A helical minibinder against a bacterial FMN-dependent NADPH-azoreductase

The site considered here, on a bacterial FMN-dependent NADPH-azoreductase, poses a problem of mixed chemistry. Aromatic and aliphatic side chains lie among lysines, arginine, carboxylates and accessible backbone, and any polar group that a binder covers gives up water that is costly to lose without a new partner.

Target sequence: MITVLFGGSRPEGNTAQLTKMALKGHDYEWFDLTQYRLNPVRDVRHDGSVITVYEDDYKKIIDKVLASDTVIFASPVYWYSLSASLKAFIDHWSETLMDPDYRDFKTKMSEKDFRLIIVGGDFPKVKAKPCITQMKYSLEFLGGTLSGYIIGTAEKPGDIKKDSYALDRAQEWQETLSRNE

Starting binder, 68 residues: SGMTPAEQRELAMIKQTFAPPFLALAEEAVRVGPGGAKEIREKLYEILTKQAEALDDLEQKVLRRLRQ

The binder presents its second helix to the site, running from target Phe123 and Val126, past the strand bearing Tyr149, to Lys112 and Asp113. All structures and outcomes here come from computed predictions of the interface, and none from measured affinities. Each step mutates the current lead, initially the starting binder, and is judged against it.

Step 1. With T49S, predicted binding to the target gets much worse. Binder Thr49 rests against target Lys125, whereas the serine variant cannot be placed reliably on the target. The missing methyl group may supply packing that the starting interface depends on, and the mutation is dropped.

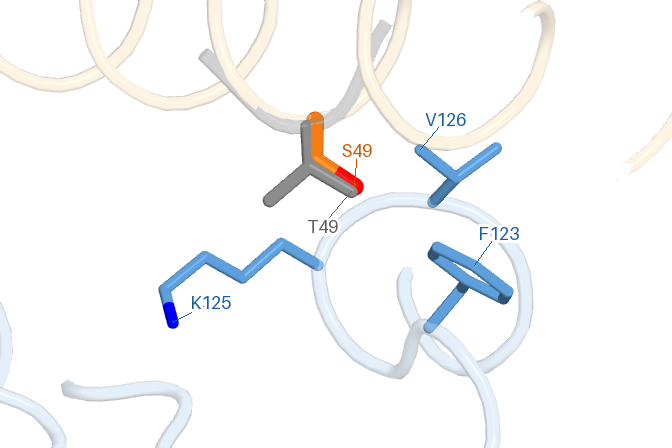
T49S beside target Phe123, Lys125 and Val126, with the old side chain in gray, the new one in orange and the target residues in blue. These views use one predicted model apiece and draw its polar contacts as dashes; the text follows the consensus of the predictions, so the two can differ.

Step 2. When Y45M is modeled, the complex is essentially unaffected. Methionine lies against target Phe123, Val126 and Lys127 just as binder Tyr45 does, suggesting that a flexible nonpolar chain can stand in for the ring. The current lead keeps tyrosine.

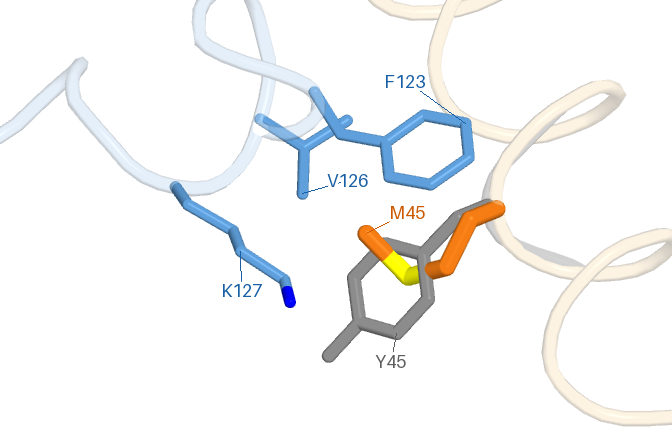
Y45M with target Phe123, Val126 and Lys127.

Step 3. The L48I variant is predicted to bind far less strongly. Binder Leu48 contacts target Val126, but its isomer yields no dependable model of the complex. Branching nearer the backbone may suit the helix or the local packing poorly, and leucine stays.

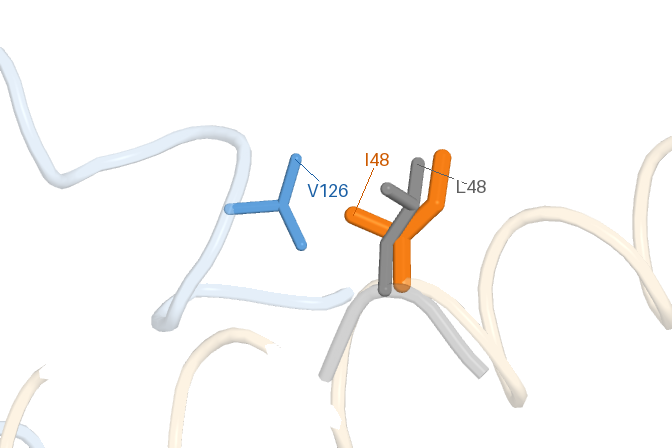
L48I with target Val126.

Step 4. When it comes to A52N, computed binding gets better. Binder Ala52 merely touches target Lys125, while asparagine forms a hydrogen bond to that residue's backbone. The new bond plausibly outweighs the accompanying loss of a salt bridge between binder Glu59 and target Lys129. This variant becomes the current lead.

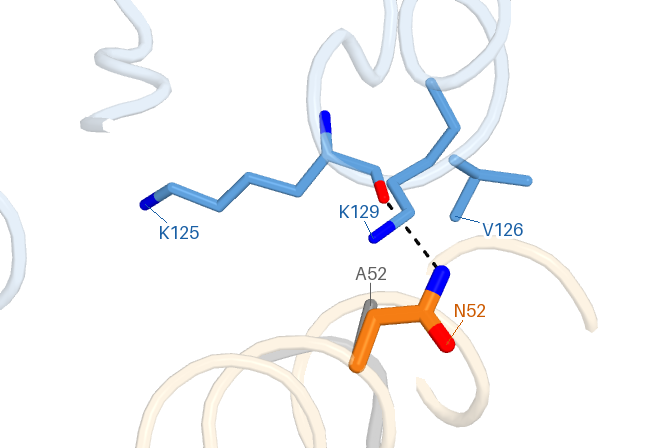
A52N with target Lys125, Val126 and Lys129.

Step 5. Modeling E46K leaves the complex about as stable as before. Both glutamate and lysine lean on target Phe123, so this contact probably owes little to the sign of the charge. The binder retains Glu46.

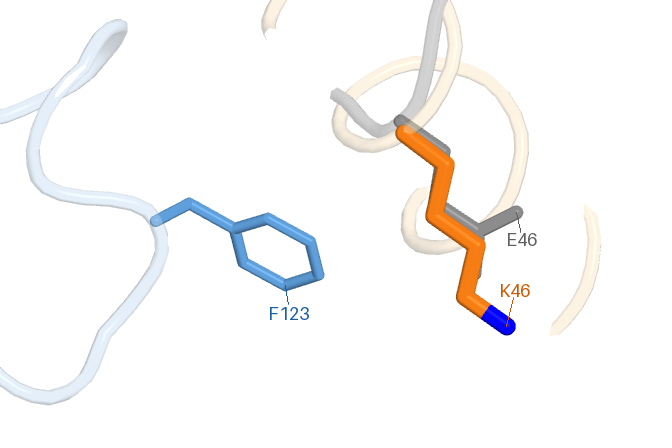
E46K with target Phe123.

Step 6. The D57R variant is expected to bind about as strongly as the current lead. Binder Asp57 sits against target Tyr165 and Arg169, with a hydrogen bond to the first and a salt bridge to the second. Arginine loses the tyrosine contact and brings positive charge close to Arg169, but pairs with target Glu172. These changes appear to cancel, and aspartate is kept.

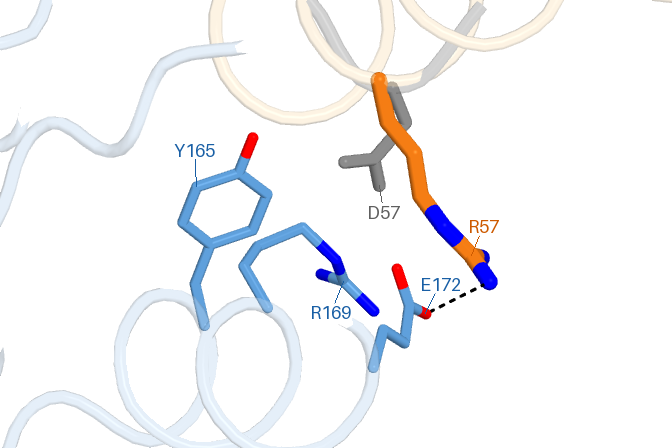
D57R with target Tyr165, Arg169 and Glu172.

Step 7. With Q60N, predicted binding improves. Binder Gln60 touches target Tyr149 and hydrogen-bonds to its backbone; asparagine, one methylene shorter, preserves both interactions and also meets target Gly148. Further along, binder Leu63 gains contact with target Ser147, and binder Arg67 bonds to the backbone of target Glu111. Binder Asp57, however, loses its hold on target Tyr165 and comes near the like charge of Glu172. The shorter amide may seat this end of the helix more closely, and Q60N joins A52N in the current lead.

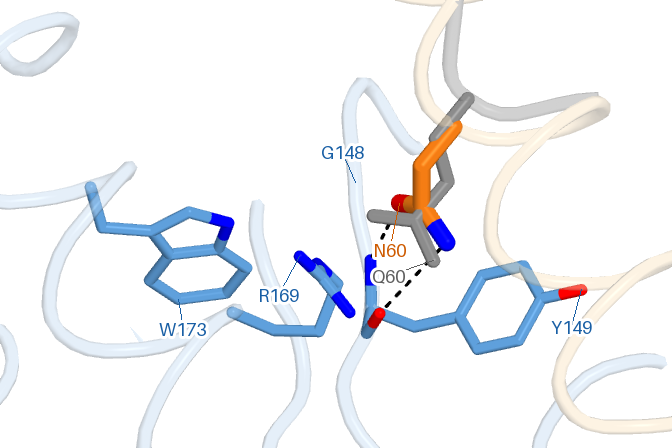
Q60N with target Gly148, Tyr149, Arg169 and Trp173.

Step 8. When E59L is modeled, the complex is severely destabilized. In the current lead, binder Glu59 forms a salt bridge with target Lys136 and both touches and hydrogen-bonds to target Tyr149. Leucine can make neither polar interaction, which may be why no trustworthy binding geometry emerges. The mutation is discarded.

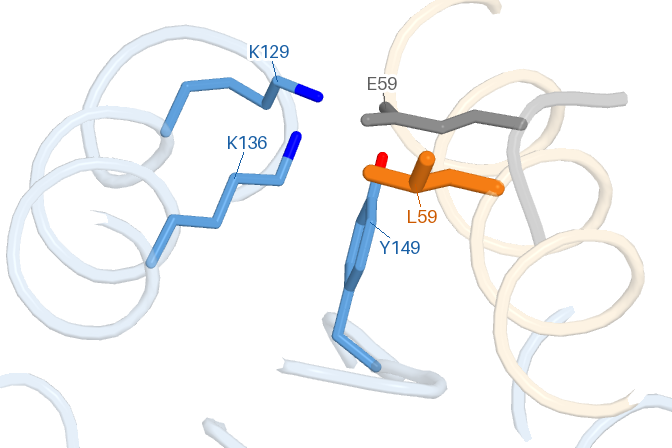
E59L, laid onto the earlier design's pose, with target Lys129, Lys136 and Tyr149.

Step 9. The E53V variant is predicted to bind much more weakly. Binder Glu53 lies against target Lys125 and Tyr165, pairing with the lysine's charge and bonding to the tyrosine through its own backbone, although target Asp163 is close by. With valine the binder's placement becomes uncertain, perhaps because a short, branched side chain lacks both the reach and the charge. Glutamate remains.

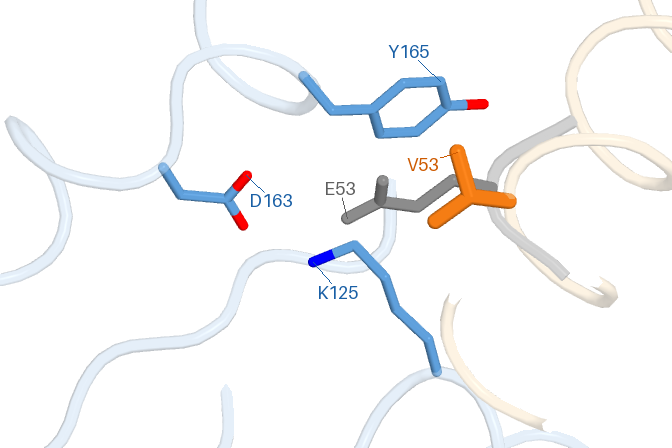
E53V with target Lys125, Asp163 and Tyr165.

Step 10. As for Y45M, now in the presence of both asparagines, computed binding stays about where it was. Methionine again covers target Phe123, Val126 and Lys127 in place of the ring. Binder Glu46 loses its contact with Phe123 at no evident cost, and the current lead is unchanged.

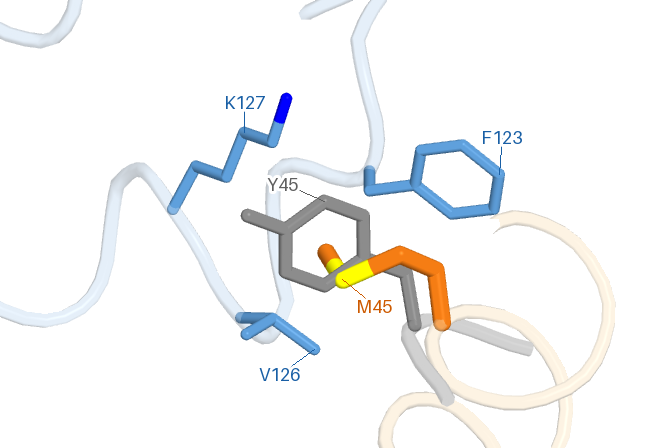
Y45M in the A52N+Q60N background, with target Phe123, Val126 and Lys127.

Step 11. When T49S is modeled on the current lead, the complex is largely unaffected. Threonine's packing against target Lys125 gives way to glancing contacts with Phe123, Lys125 and Val126. Since the same mutation is very damaging in step 1, the interactions acquired in between may make the methyl group dispensable. Serine offers no gain, so the binder keeps Thr49.

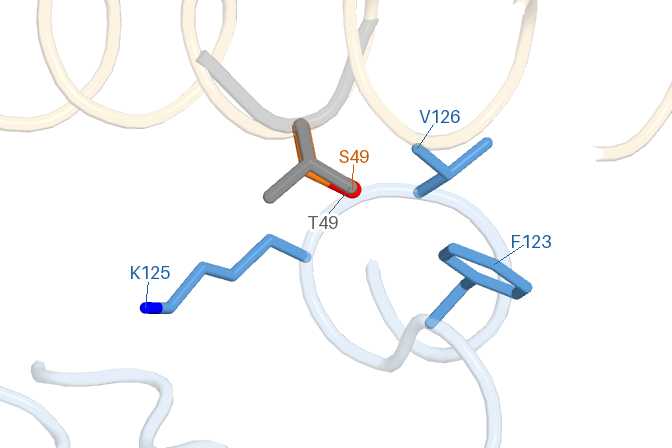
T49S in the A52N+Q60N background, with target Phe123, Lys125 and Val126.

Step 12. The T49F variant is expected to bind less strongly. Phenylalanine extends threonine's contact with target Lys125 to Phe123 and Pro124, and binder Asn52 also settles against Lys125. Yet binder Tyr45 loses its packing with target Val126, as does binder Asp57 with target Arg169, while binder Glu53 moves clear of target Asp163. The ring seems to gain local contact by shifting the rest of the helix, and it is not carried forward.

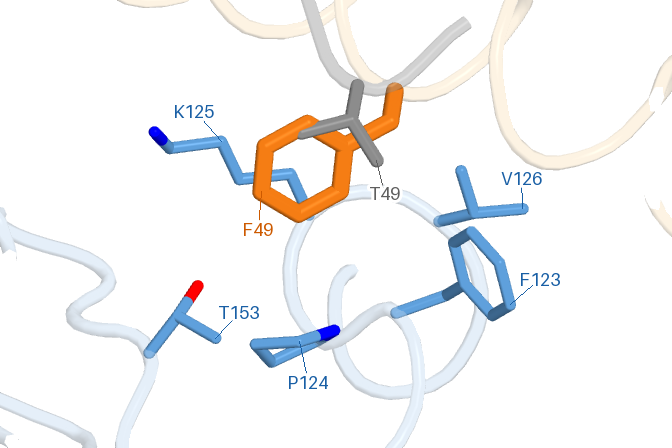
T49F with target Phe123, Pro124, Lys125, Val126 and Thr153.

Step 13. With N60W, predicted binding gets worse. Tryptophan spreads over target Arg115, Gly148 and Trp173 and hydrogen-bonds to Glu172, but gives up the contact and backbone bond that binder Asn60 makes with target Tyr149. That interaction, shared by glutamine and asparagine, is apparently worth more than the added surface. Asparagine is retained.

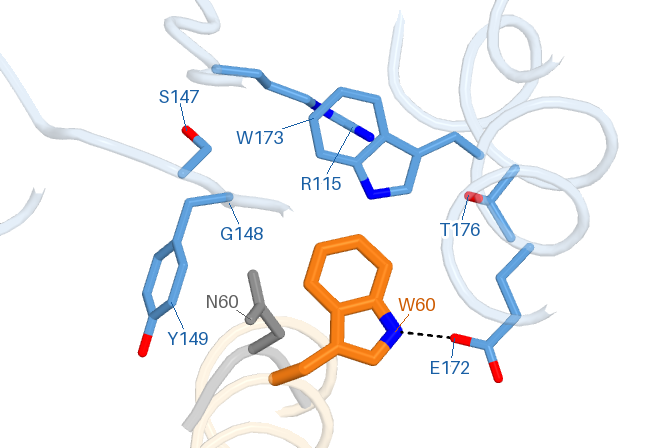
N60W with target Arg115, Ser147, Gly148, Tyr149, Glu172, Trp173 and Thr176.

Step 14. Modeling E53Y greatly destabilizes the complex. No convincing arrangement is found for the variant, so its contacts are unknown. Tyrosine, like valine, cannot reproduce the salt bridge from binder Glu53 to target Lys125, and the failure of two such different shapes points to charge as the likely requirement. The current lead stands.

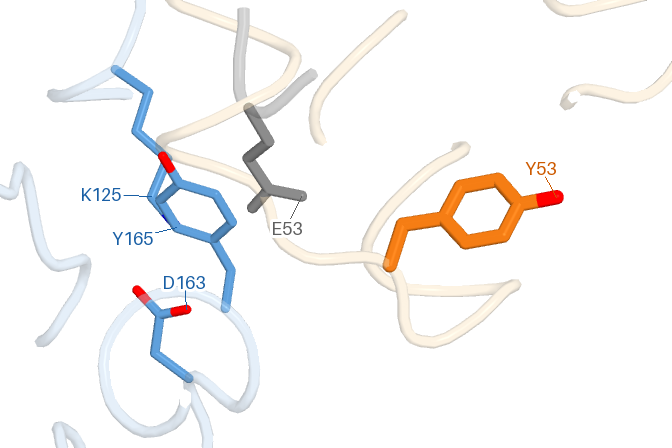
E53Y, laid onto the earlier design's pose, with target Lys125, Asp163 and Tyr165.

Step 15. The E59R variant is computed to bind far less strongly. Arginine still touches target Tyr149 but lacks glutamate's hydrogen bond to it and the salt bridge to target Lys136. Binder Arg67 also loses its contacts with target Lys112 and Asp113. A cation is presumably ill suited to this lysine-rich patch, and the mutation is rejected.

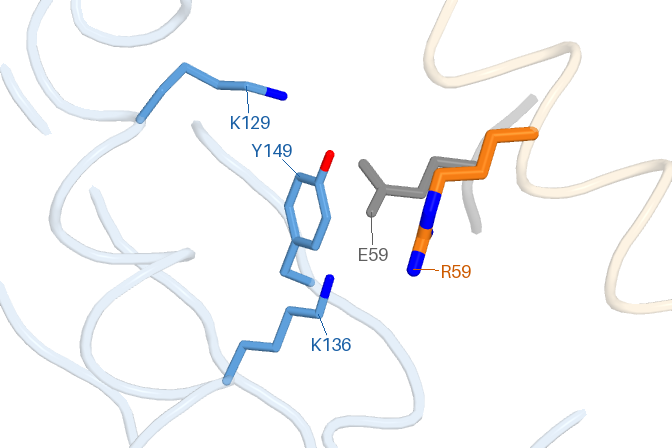
E59R with target Lys129, Lys136 and Tyr149.

Step 16. When it comes to E59Y, predicted binding gets worse. Tyrosine maintains packing with target Tyr149 but loses the hydrogen bond there, and it replaces the salt bridge to target Lys136 with a hydrogen bond. This partial substitute may explain why it costs less than leucine or arginine. The binder keeps Glu59.

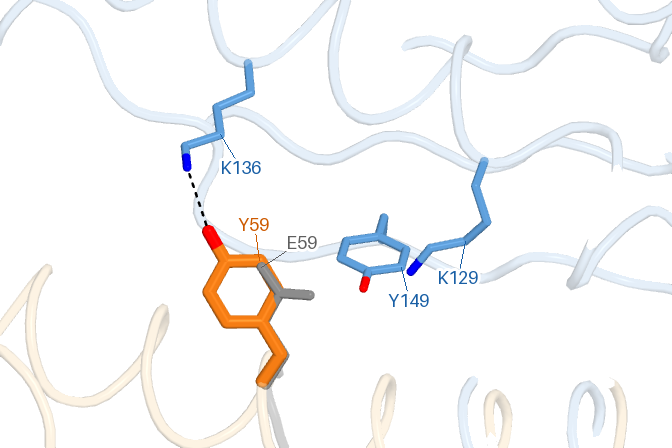
E59Y with target Lys129, Lys136 and Tyr149.

Step 17. When D57L is modeled, the complex is strongly destabilized. Leucine rests on target Arg169 as aspartate does, but without the salt bridge. Binder Glu46 parts from target Phe123, and binder Arg67 exchanges its bond to the backbone of target Lys112 for contact with Ser147. Because aspartate and arginine each find an opposite charge here and fare alike, the position seems to need an ion pair. Leucine is not adopted.

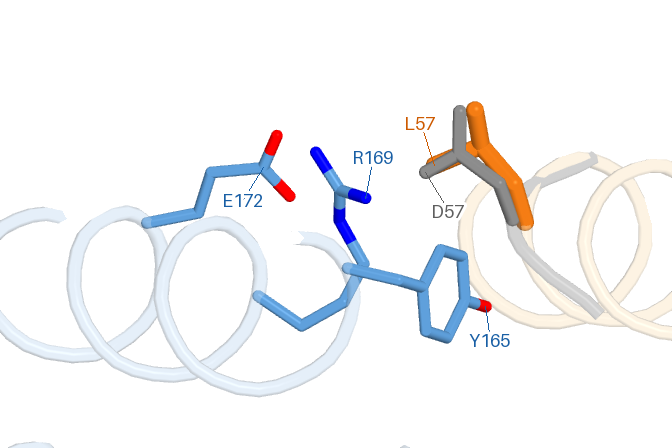
D57L with target Tyr165, Arg169 and Glu172.

The best design overall is A52N+Q60N, which has a confidently modeled interface and is predicted to bind far better than the starting binder.

Final sequence: SGMTPAEQRELAMIKQTFAPPFLALAEEAVRVGPGGAKEIREKLYEILTKQNEALDDLENKVLRRLRQ

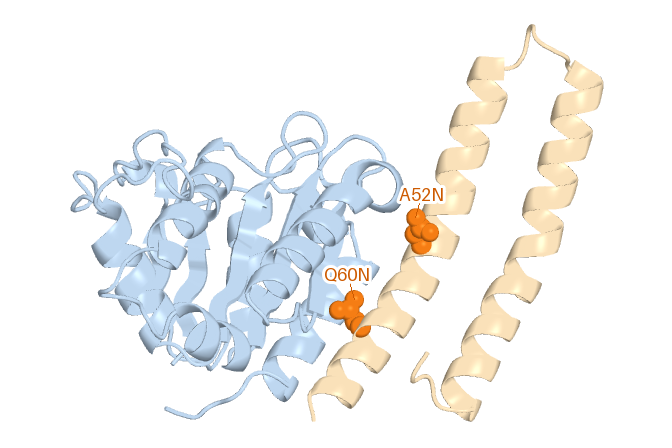
The whole final complex, with the target in pale blue, the binder in pale orange and the side chains changed by A52N+Q60N as orange spheres.

For this target, the predictions favor a helix that bonds to exposed backbone through compact amides and pairs with the surrounding charges. Asparagines at binder positions 52 and 60 engage the backbones of target Lys125 and Tyr149. Glutamates are preferred at binder positions 53 and 59, opposite target Lys125 and Lys136, while position 57 accepts either aspartate facing target Arg169 or arginine facing target Glu172. Binder Asp56, Leu63, Arg64 and Arg67 also make contacts, but their preferences are untested.

Around target Phe123 and Val126, the models favor leucine at binder position 48 and a small residue at 49, where threonine is safer than serine. Position 45 accepts tyrosine or methionine, and position 46 glutamate or lysine. The changes to avoid are uncharged replacements at 53, 57 and 59, charge reversal at 59, isoleucine at 48, and large aromatics at 49 or 60, which touch more of the target yet weaken predicted binding.